Engineer: The target, a bacterial DinB-like domain-containing protein, is: MATAQEPLIAVMYSPGNVQREDSIVAAKDDAIQELETAYQQFRGKIADLSDDAYREQWLGTWSLSELLAHMEGWWREMAGGFARVAAGQRPTPEGVSYTDADAWNEKFTQKTTAGKDALTAWDAGYGEYVSAARALPDDQYGVDSANGKPRIGNRLLQGAGVHHFAEHEEQLDAWLAGRTS

The starting minibinder is: MKTKEEKFREKVRKILRRFVKEGYITEEEAEEIEKEYMKYARETGNWDQTLSSLYPAILYVALNQ

In silico complex, binder last:
Amino acid sequence: MATAQEPLIAVMYSPGNVQREDSIVAAKDDAIQELETAYQQFRGKIADLSDDAYREQWLGTWSLSELLAHMEGWWREMAGGFARVAAGQRPTPEGVSYTDADAWNEKFTQKTTAGKDALTAWDAGYGEYVSAARALPDDQYGVDSANGKPRIGNRLLQGAGVHHFAEHEEQLDAWLAGRTS
Amino acid sequence: MKTKEEKFREKVRKILRRFVKEGYITEEEAEEIEKEYMKYARETGNWDQTLSSLYPAILYVALNQ
Repeated sequence: MATAQEPLIAVMYSPGNVQREDSIVAAKDDAIQELETAYQQFRGKIADLSDDAYREQWLGTWSLSELLAHMEGWWREMAGGFARVAAGQRPTPEGVSYTDADAWNEKFTQKTTAGKDALTAWDAGYGEYVSAARALPDDQYGVDSANGKPRIGNRLLQGAGVHHFAEHEEQLDAWLAGRTS
Repeated sequence: MKTKEEKFREKVRKILRRFVKEGYITEEEAEEIEKEYMKYARETGNWDQTLSSLYPAILYVALNQ
């Protein structure tokens, strides 16, 4: 069985970067910087698209407006998760499940103003999510040395954060490559 | 030539394997998420759109550990 590693305080390393092995702050800051880079990259691809482009259906029944509303919805939900954890509570309210894809996506996409106004809401949702992540204490990030599993801050960041951007950016790139001006 | 269903399953498995490797979910949890997402995708026919909710489902499982 794996043995205990260095004490959490003594280790305080970013698990994904050898240059950050010595600080829990580096683990949080690294994760948030990675997220900011993904956000700016994704945003750069859509910021100058026309209102009509935002309305065009290309991802099943979704347009870009619905995709952005979907992403915003999960950011705001996870900002709530960060806030609950910061208050000493469970990240997910009792009786809530996030695995019913149709119900959650419908809930988030029903509220979208069609067209480019979705970008403003998307930016605001991202800001709320990142602000909530920054407010969660540094010791809630990193890897739990007792079991090798990511701490709650990383869990809240990854499900709606960097990996979520990467998947949607892949979908976005495929659509943009096929479009005519 | 792979079907839409085969392509979707491969994408789902690739994403789930990454989260297993990174310690967010177990192999057993990944298998259950895959089953649910295959069911949703078949029932709706919205393969790409259904994929968009996979990350929140993984998040839910990861948050309950």

Where do they meet?

Analyst: The binder's third helix lies along a site lined by the target's Trp62, Trp74, residues 97 to 105 and the helical stretch from Arg155 to Glu167. Its first helix reaches target His163 and Glu167. All structures and outcomes here are model predictions, plausible but unconfirmed by experiment.

Engineer: What happens with binder Tyr40 to His and Asn64 to Glu?

Analyst: The pair is predicted to be tolerated, and the starting design remains the incumbent, the best so far. Glu64 turns a hydrogen bond with target Arg90 into a salt bridge, to no evident benefit. Position 40, in the second helix, only grazes the target either way.

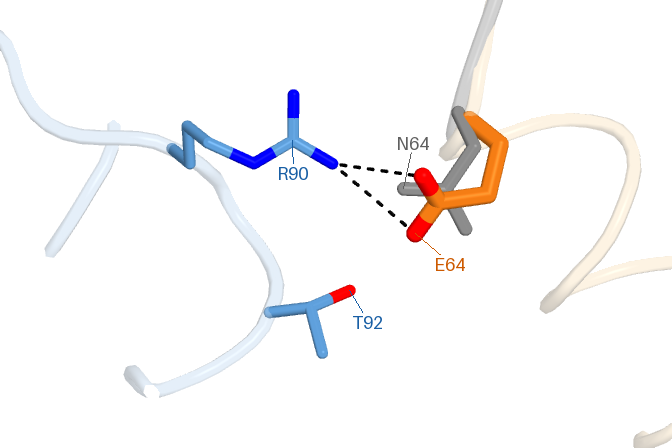
Asn64 to Glu near target Arg90 and Thr92, with the old side chain gray, the new one orange and target residues blue. Dashes in these pictures mark polar contacts in a single prediction; the text follows the consensus of the predictions, so the two can differ.

Engineer: And Tyr40 to Gln, Tyr60 to Trp and Ala62 to Ser?

Analyst: A large predicted gain makes this the incumbent. Gln40 hydrogen-bonds to the backbone of target Thr99 and Ala101. In the third helix, Trp60 keeps tyrosine's packing against target Thr92 and residues 97 to 99, adding a hydrogen bond to the target's Val96 backbone. Ser62 adds a side-chain bond to target Arg155. Any of these new bonds could contribute.

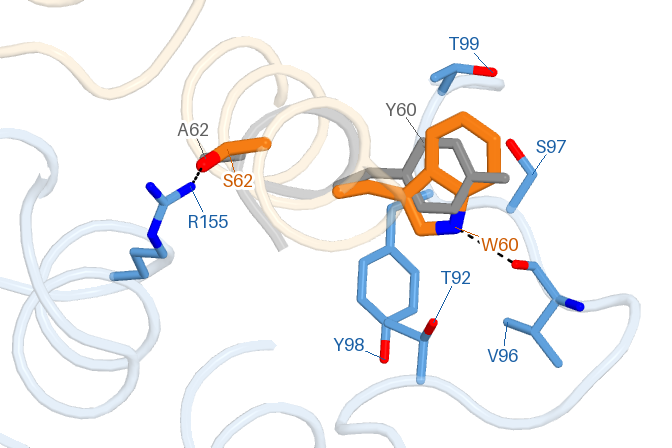
Tyr60 to Trp and Ala62 to Ser with target Thr92, Val96, Tyr98 and Arg155.

Engineer: What about Gly23 to Lys with Leu63 to Phe?

Analyst: This design is superior by the score and takes over. Lys23, in the binder's first loop, rests against target Gly148 and Lys149, where glycine hardly reached. Phe63 keeps leucine's contacts with target Pro91, Ile152 and Arg155 and also meets Leu156, so the ring may fill this largely hydrophobic patch better.

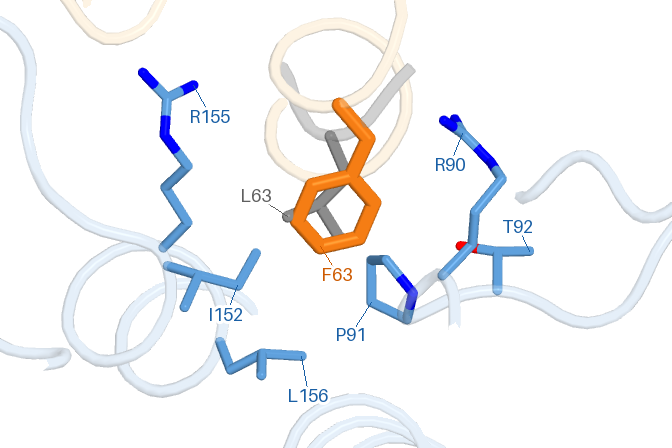
Leu63 to Phe among target Pro91, Ile152, Arg155 and Leu156.

Engineer: Phe19 to Asp, Glu22 to Ala and Ser62 to Arg?

Analyst: The predicted loss is large, so the incumbent stays. The binder shifts: Asp19 loses phenylalanine's packing on target Gln158, and Arg62 meets target Thr99 instead of bonding to Arg155. Position 22 makes little contact before or after. A charge replacing the ring, or an arginine introduced near another, could be responsible.

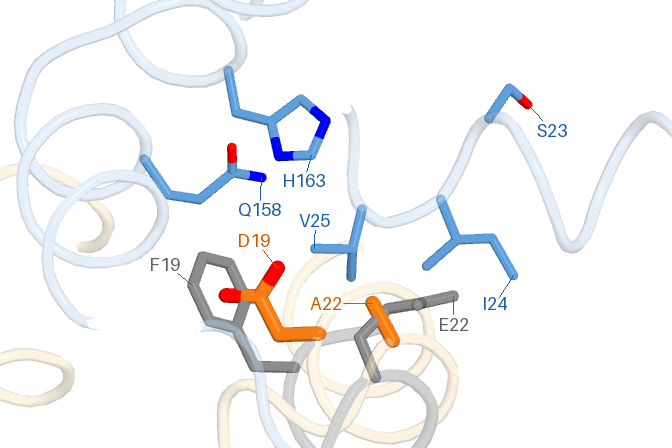
Glu22 to Ala and Phe19 to Asp near target Val25, Gln158 and His163.

Engineer: How do Asn46 to Lys and Gln49 to Glu fare?

Analyst: Together they are predicted to be advantageous, and both carry forward. Lys46, in the loop before the third helix, forms a salt bridge with target Asp102, which asparagine only brushed. Glu49 still lies against target Trp62 but trades a bond to the target's Leu59 backbone for bonds to Thr61's backbone and side chain. A carboxylate suits such hydrogen-bond donors, though either mutation could explain the gain.

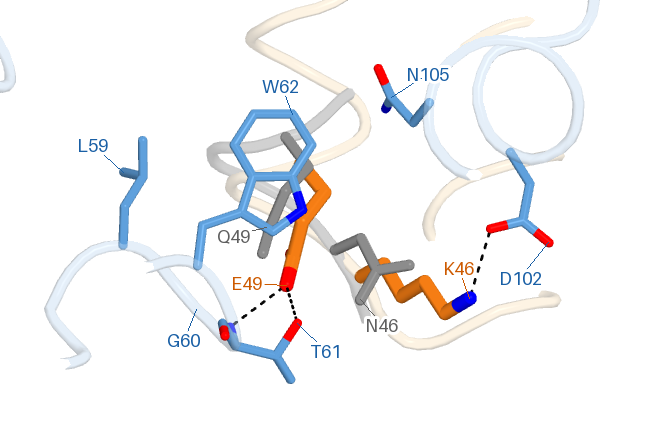
Gln49 to Glu and Asn46 to Lys with target Thr61, Trp62 and Asp102.

Engineer: Ile15 to Val and Glu49 to Pro?

Analyst: That design is far inferior by the score and is dropped. The shorter Val15 loses its hold on target Glu167, Pro49 gives up the bonds to target Thr61 and Asn105, and the binder moves. Proline may also distort the third helix.

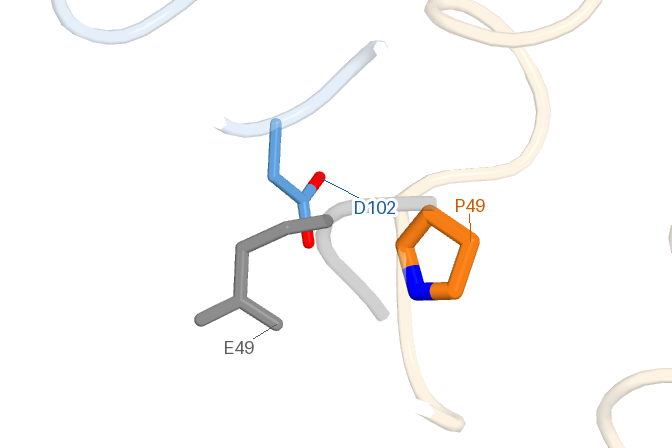
Glu49 to Pro near target Asp102, with the old binder laid onto the new pose.

Engineer: What of Glu22 to Asn and Lys46 to His?

Analyst: The score is essentially level, leaving the incumbent in place. Asn22 touches target Ile24 instead of bonding to His163, and His46 replaces the salt bridge to target Asp102 with a hydrogen bond. Neither original interaction seems essential.

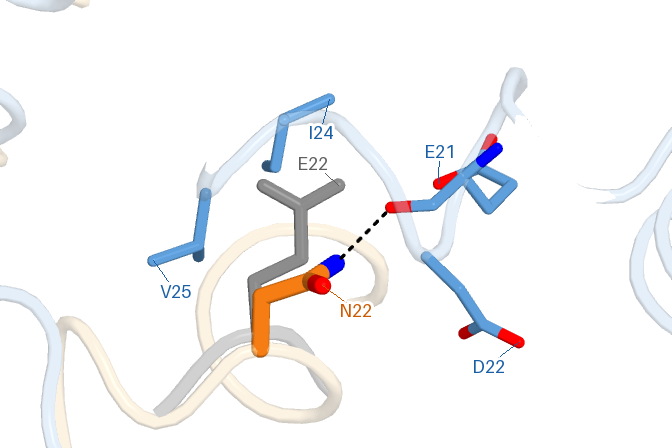
Glu22 to Asn near target Asp22, Ile24 and Val25, with the old binder laid onto the new pose.

Engineer: And the binder's Lys23 to Ala and Leu59 to Ala?

Analyst: Predicted to be tolerated, though not adopted. Ala23 only skims the target loop around Gly148. Ala59 loses target Gly159, keeps Ala160 and bonds through its backbone to Arg155. This hints that Phe63 mattered more than Lys23 in their shared gain.

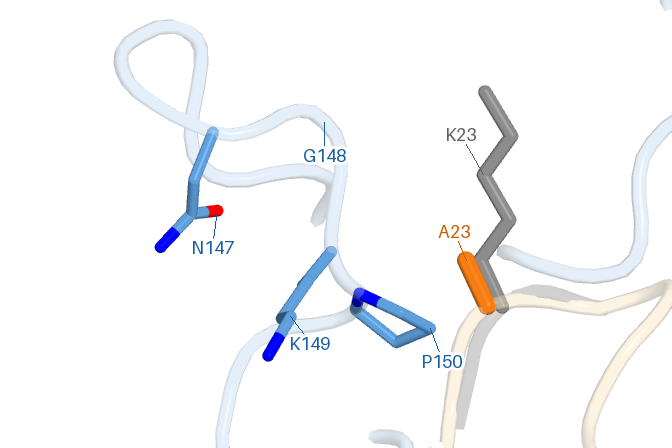
Lys23 to Ala beside target Gly148, Lys149 and Pro150.

Engineer: Asp48 to Asn with Ser53 to Thr?

Analyst: There is no clear predicted gain or loss, and the incumbent holds. Asn48 loses a bond to the target's Gly60 backbone. Thr53 keeps serine's bond to target Asn105 and, with its extra methyl group, also reaches target Trp74. The effects may be small or may cancel.

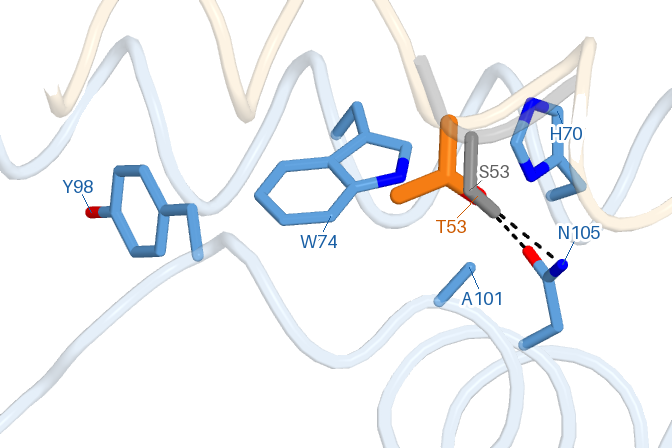
Ser53 to Thr among target Trp74, Ala101 and Asn105.

Engineer: How about Tyr55 to Leu, Ser62 to Asp and Phe63 to Ile?

Analyst: The set is predicted to be damaging and is discarded. Leu55 still touches target His163 but loses His164 and Glu167. Asp62 makes no lasting contact, and Ile63 loses target Met78 and Leu156. Smaller aliphatic side chains probably cover less of the site than the rings did.

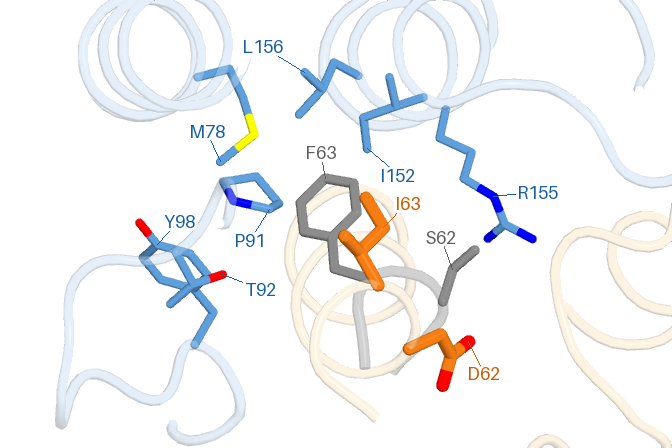
Phe63 to Ile and Ser62 to Asp near target Met78, Pro91, Arg155 and Leu156.

Engineer: Glu49 to Val and Trp60 to Met?

Analyst: This is a predicted loss, so neither stays. The pose shifts, and nonpolar Val49 cannot reproduce the side-chain bonds to target Thr61. Met60 keeps target Thr92 and Tyr98 and reaches Met78, but gives up Ser97, Thr99 and the bond to Val96.

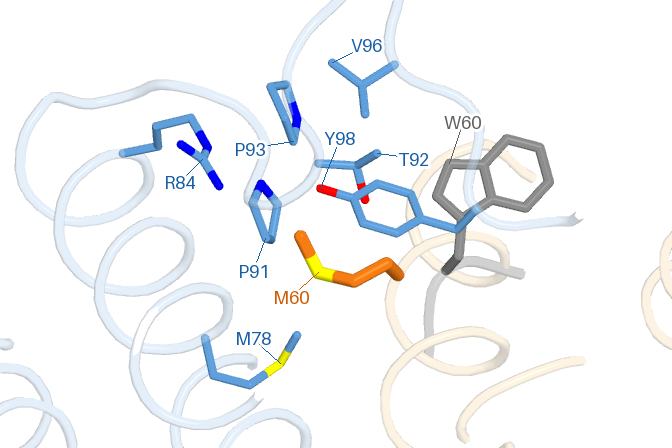
Trp60 to Met near target Met78, Thr92, Val96 and Tyr98.

Engineer: What comes of Phe19 to Trp, Glu49 to Asp and Phe63 to Tyr?

Analyst: By the score it is far inferior, and the incumbent remains. The binder adopts a different pose. Trp19 still meets target His163, but Asp49 lands near the like-charged target Asp102, and Tyr63 has no steady partner. These contacts may be consequences of the move rather than causes.

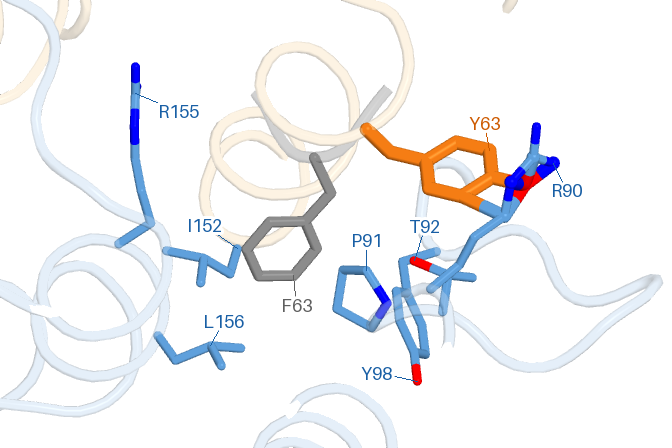
Phe63 to Tyr with target Pro91, Ile152, Arg155 and Leu156.

Engineer: And Phe19 to Gln with Glu49 to Asp?

Analyst: A large predicted loss rules the pair out. Gln19 exchanges packing on target Gly159 and His163 for a hydrogen bond to Gln158. Asp49 keeps the bonds to target Thr61, yet loses the packing on Gly60 and Trp62 and the backbone bond to Asn105. Hydrogen bonds apparently do not make up for lost packing here.

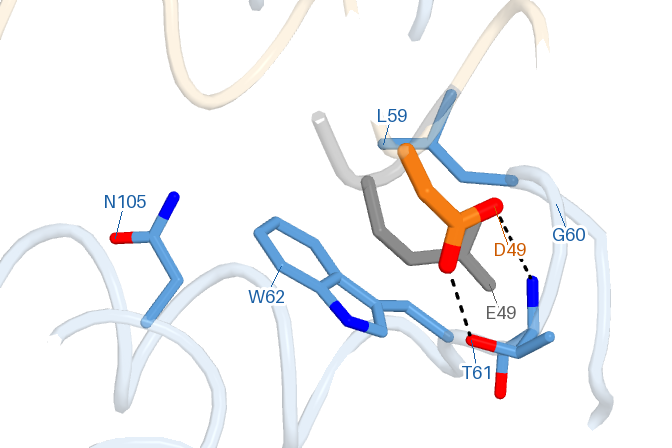
Glu49 to Asp beside target Gly60, Thr61, Trp62 and Asn105.

Engineer: Phe19 to Ile, Tyr55 to Phe and Ala57 to Gly?

Analyst: These are predicted to be highly damaging and are not kept. No reliable placement emerges, so new contacts cannot explain the result. The original residues lay against target Gly159, His163, His164, Glu167 and Thr99, and glycine could also loosen the third helix.

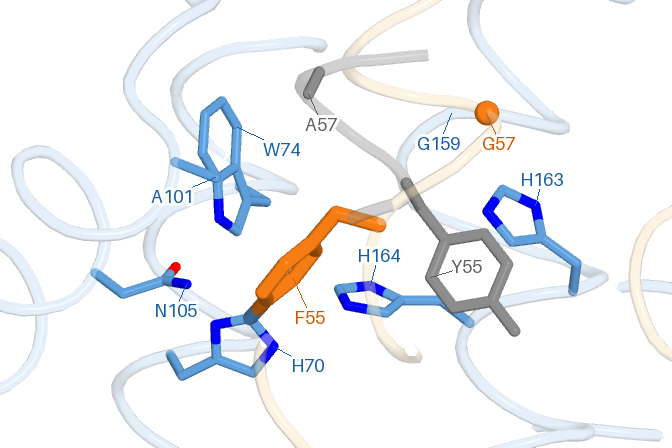
Tyr55 to Phe and Ala57 to Gly with target Trp74, Ala101, His163 and His164.

Engineer: What about the binder's Leu59 to Tyr and Phe63 to Tyr?

Analyst: The design is inferior by the score, so the incumbent stands. Tyr59 spreads across target Arg155, Gln158, Gly159 and His163, but Tyr63 loses target Met78, Leu156 and the backbone bond to Arg90. Its hydroxyl may suit that hydrophobic patch poorly, or the bulk of Tyr59 may displace the helix.

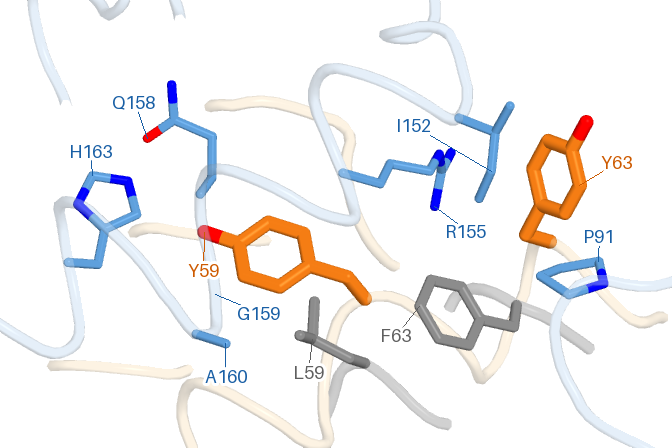
Phe63 to Tyr and Leu59 to Tyr near target Pro91, Ile152, Arg155 and His163.

Engineer: Arg18 to Gln and Tyr55 to Phe?

Analyst: The pair is predicted to be neutral, and the incumbent is retained. Gln18 hydrogen-bonds to target His163, where arginine packed. Phe55 loses the bond to target Glu167 but keeps all the packing, so the ring seems to matter more than the hydroxyl. That points toward Ile19 or Gly57 in the earlier loss involving Phe55.

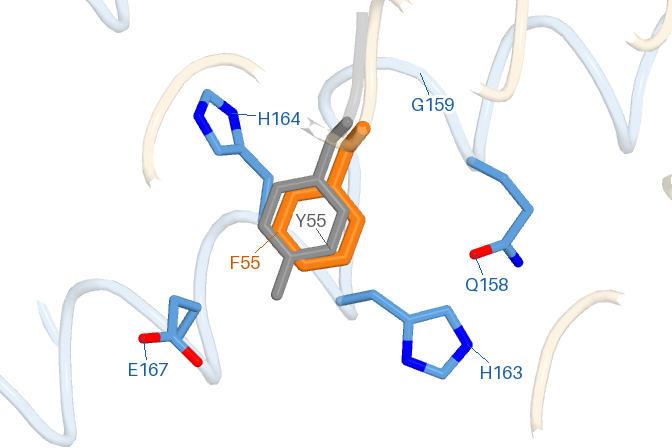
Tyr55 to Phe against target His163, His164 and Glu167.

Engineer: Which design is best overall?

Analyst: The one carrying Lys23, Gln40, Lys46, Glu49, Trp60, Ser62 and Phe63. It is far superior to the start by the score, with a confidently predicted interface.

Its sequence is: MKTKEEKFREKVRKILRRFVKEKYITEEEAEEIEKEYMKQARETGKWDETLSSLYPAILWVSFNQ

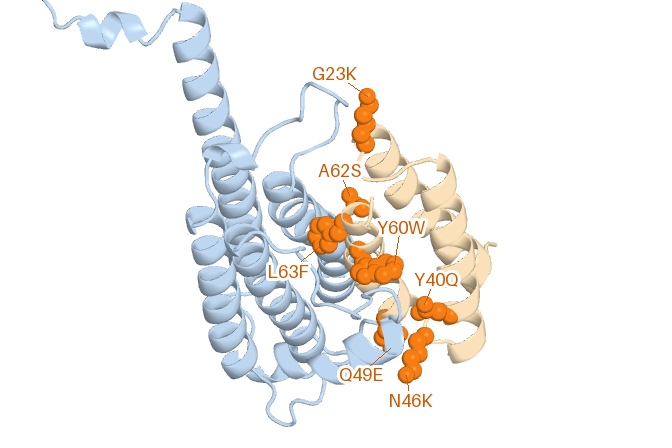
The whole final complex, with the target pale blue, the binder pale orange and side chains that differ from the start as orange spheres.

Engineer: So what does this target want from a binder?

Analyst: The predictions favor a third helix with an aromatic ring at 55 against target His163 and His164, Trp60 along target residues 96 to 99, and Phe63 in the patch around target Pro91, Ile152 and Leu156. They favor Glu49, long enough to bond to target Thr61 while touching Trp62, and Phe19 against target Gly159 and His163. Gln40 and a small Ser62 supply hydrogen bonds, while binder positions 18, 22, 23, 46, 48, 53 and 64 look more forgiving.

The predictions argue against replacing Phe19 or Glu49, swapping the rings at 55, 60 and 63 for nonaromatic side chains, or putting a charge at 62 or tyrosine at 63. Every mutation comes with others, so each of these preferences is an inference from combinations.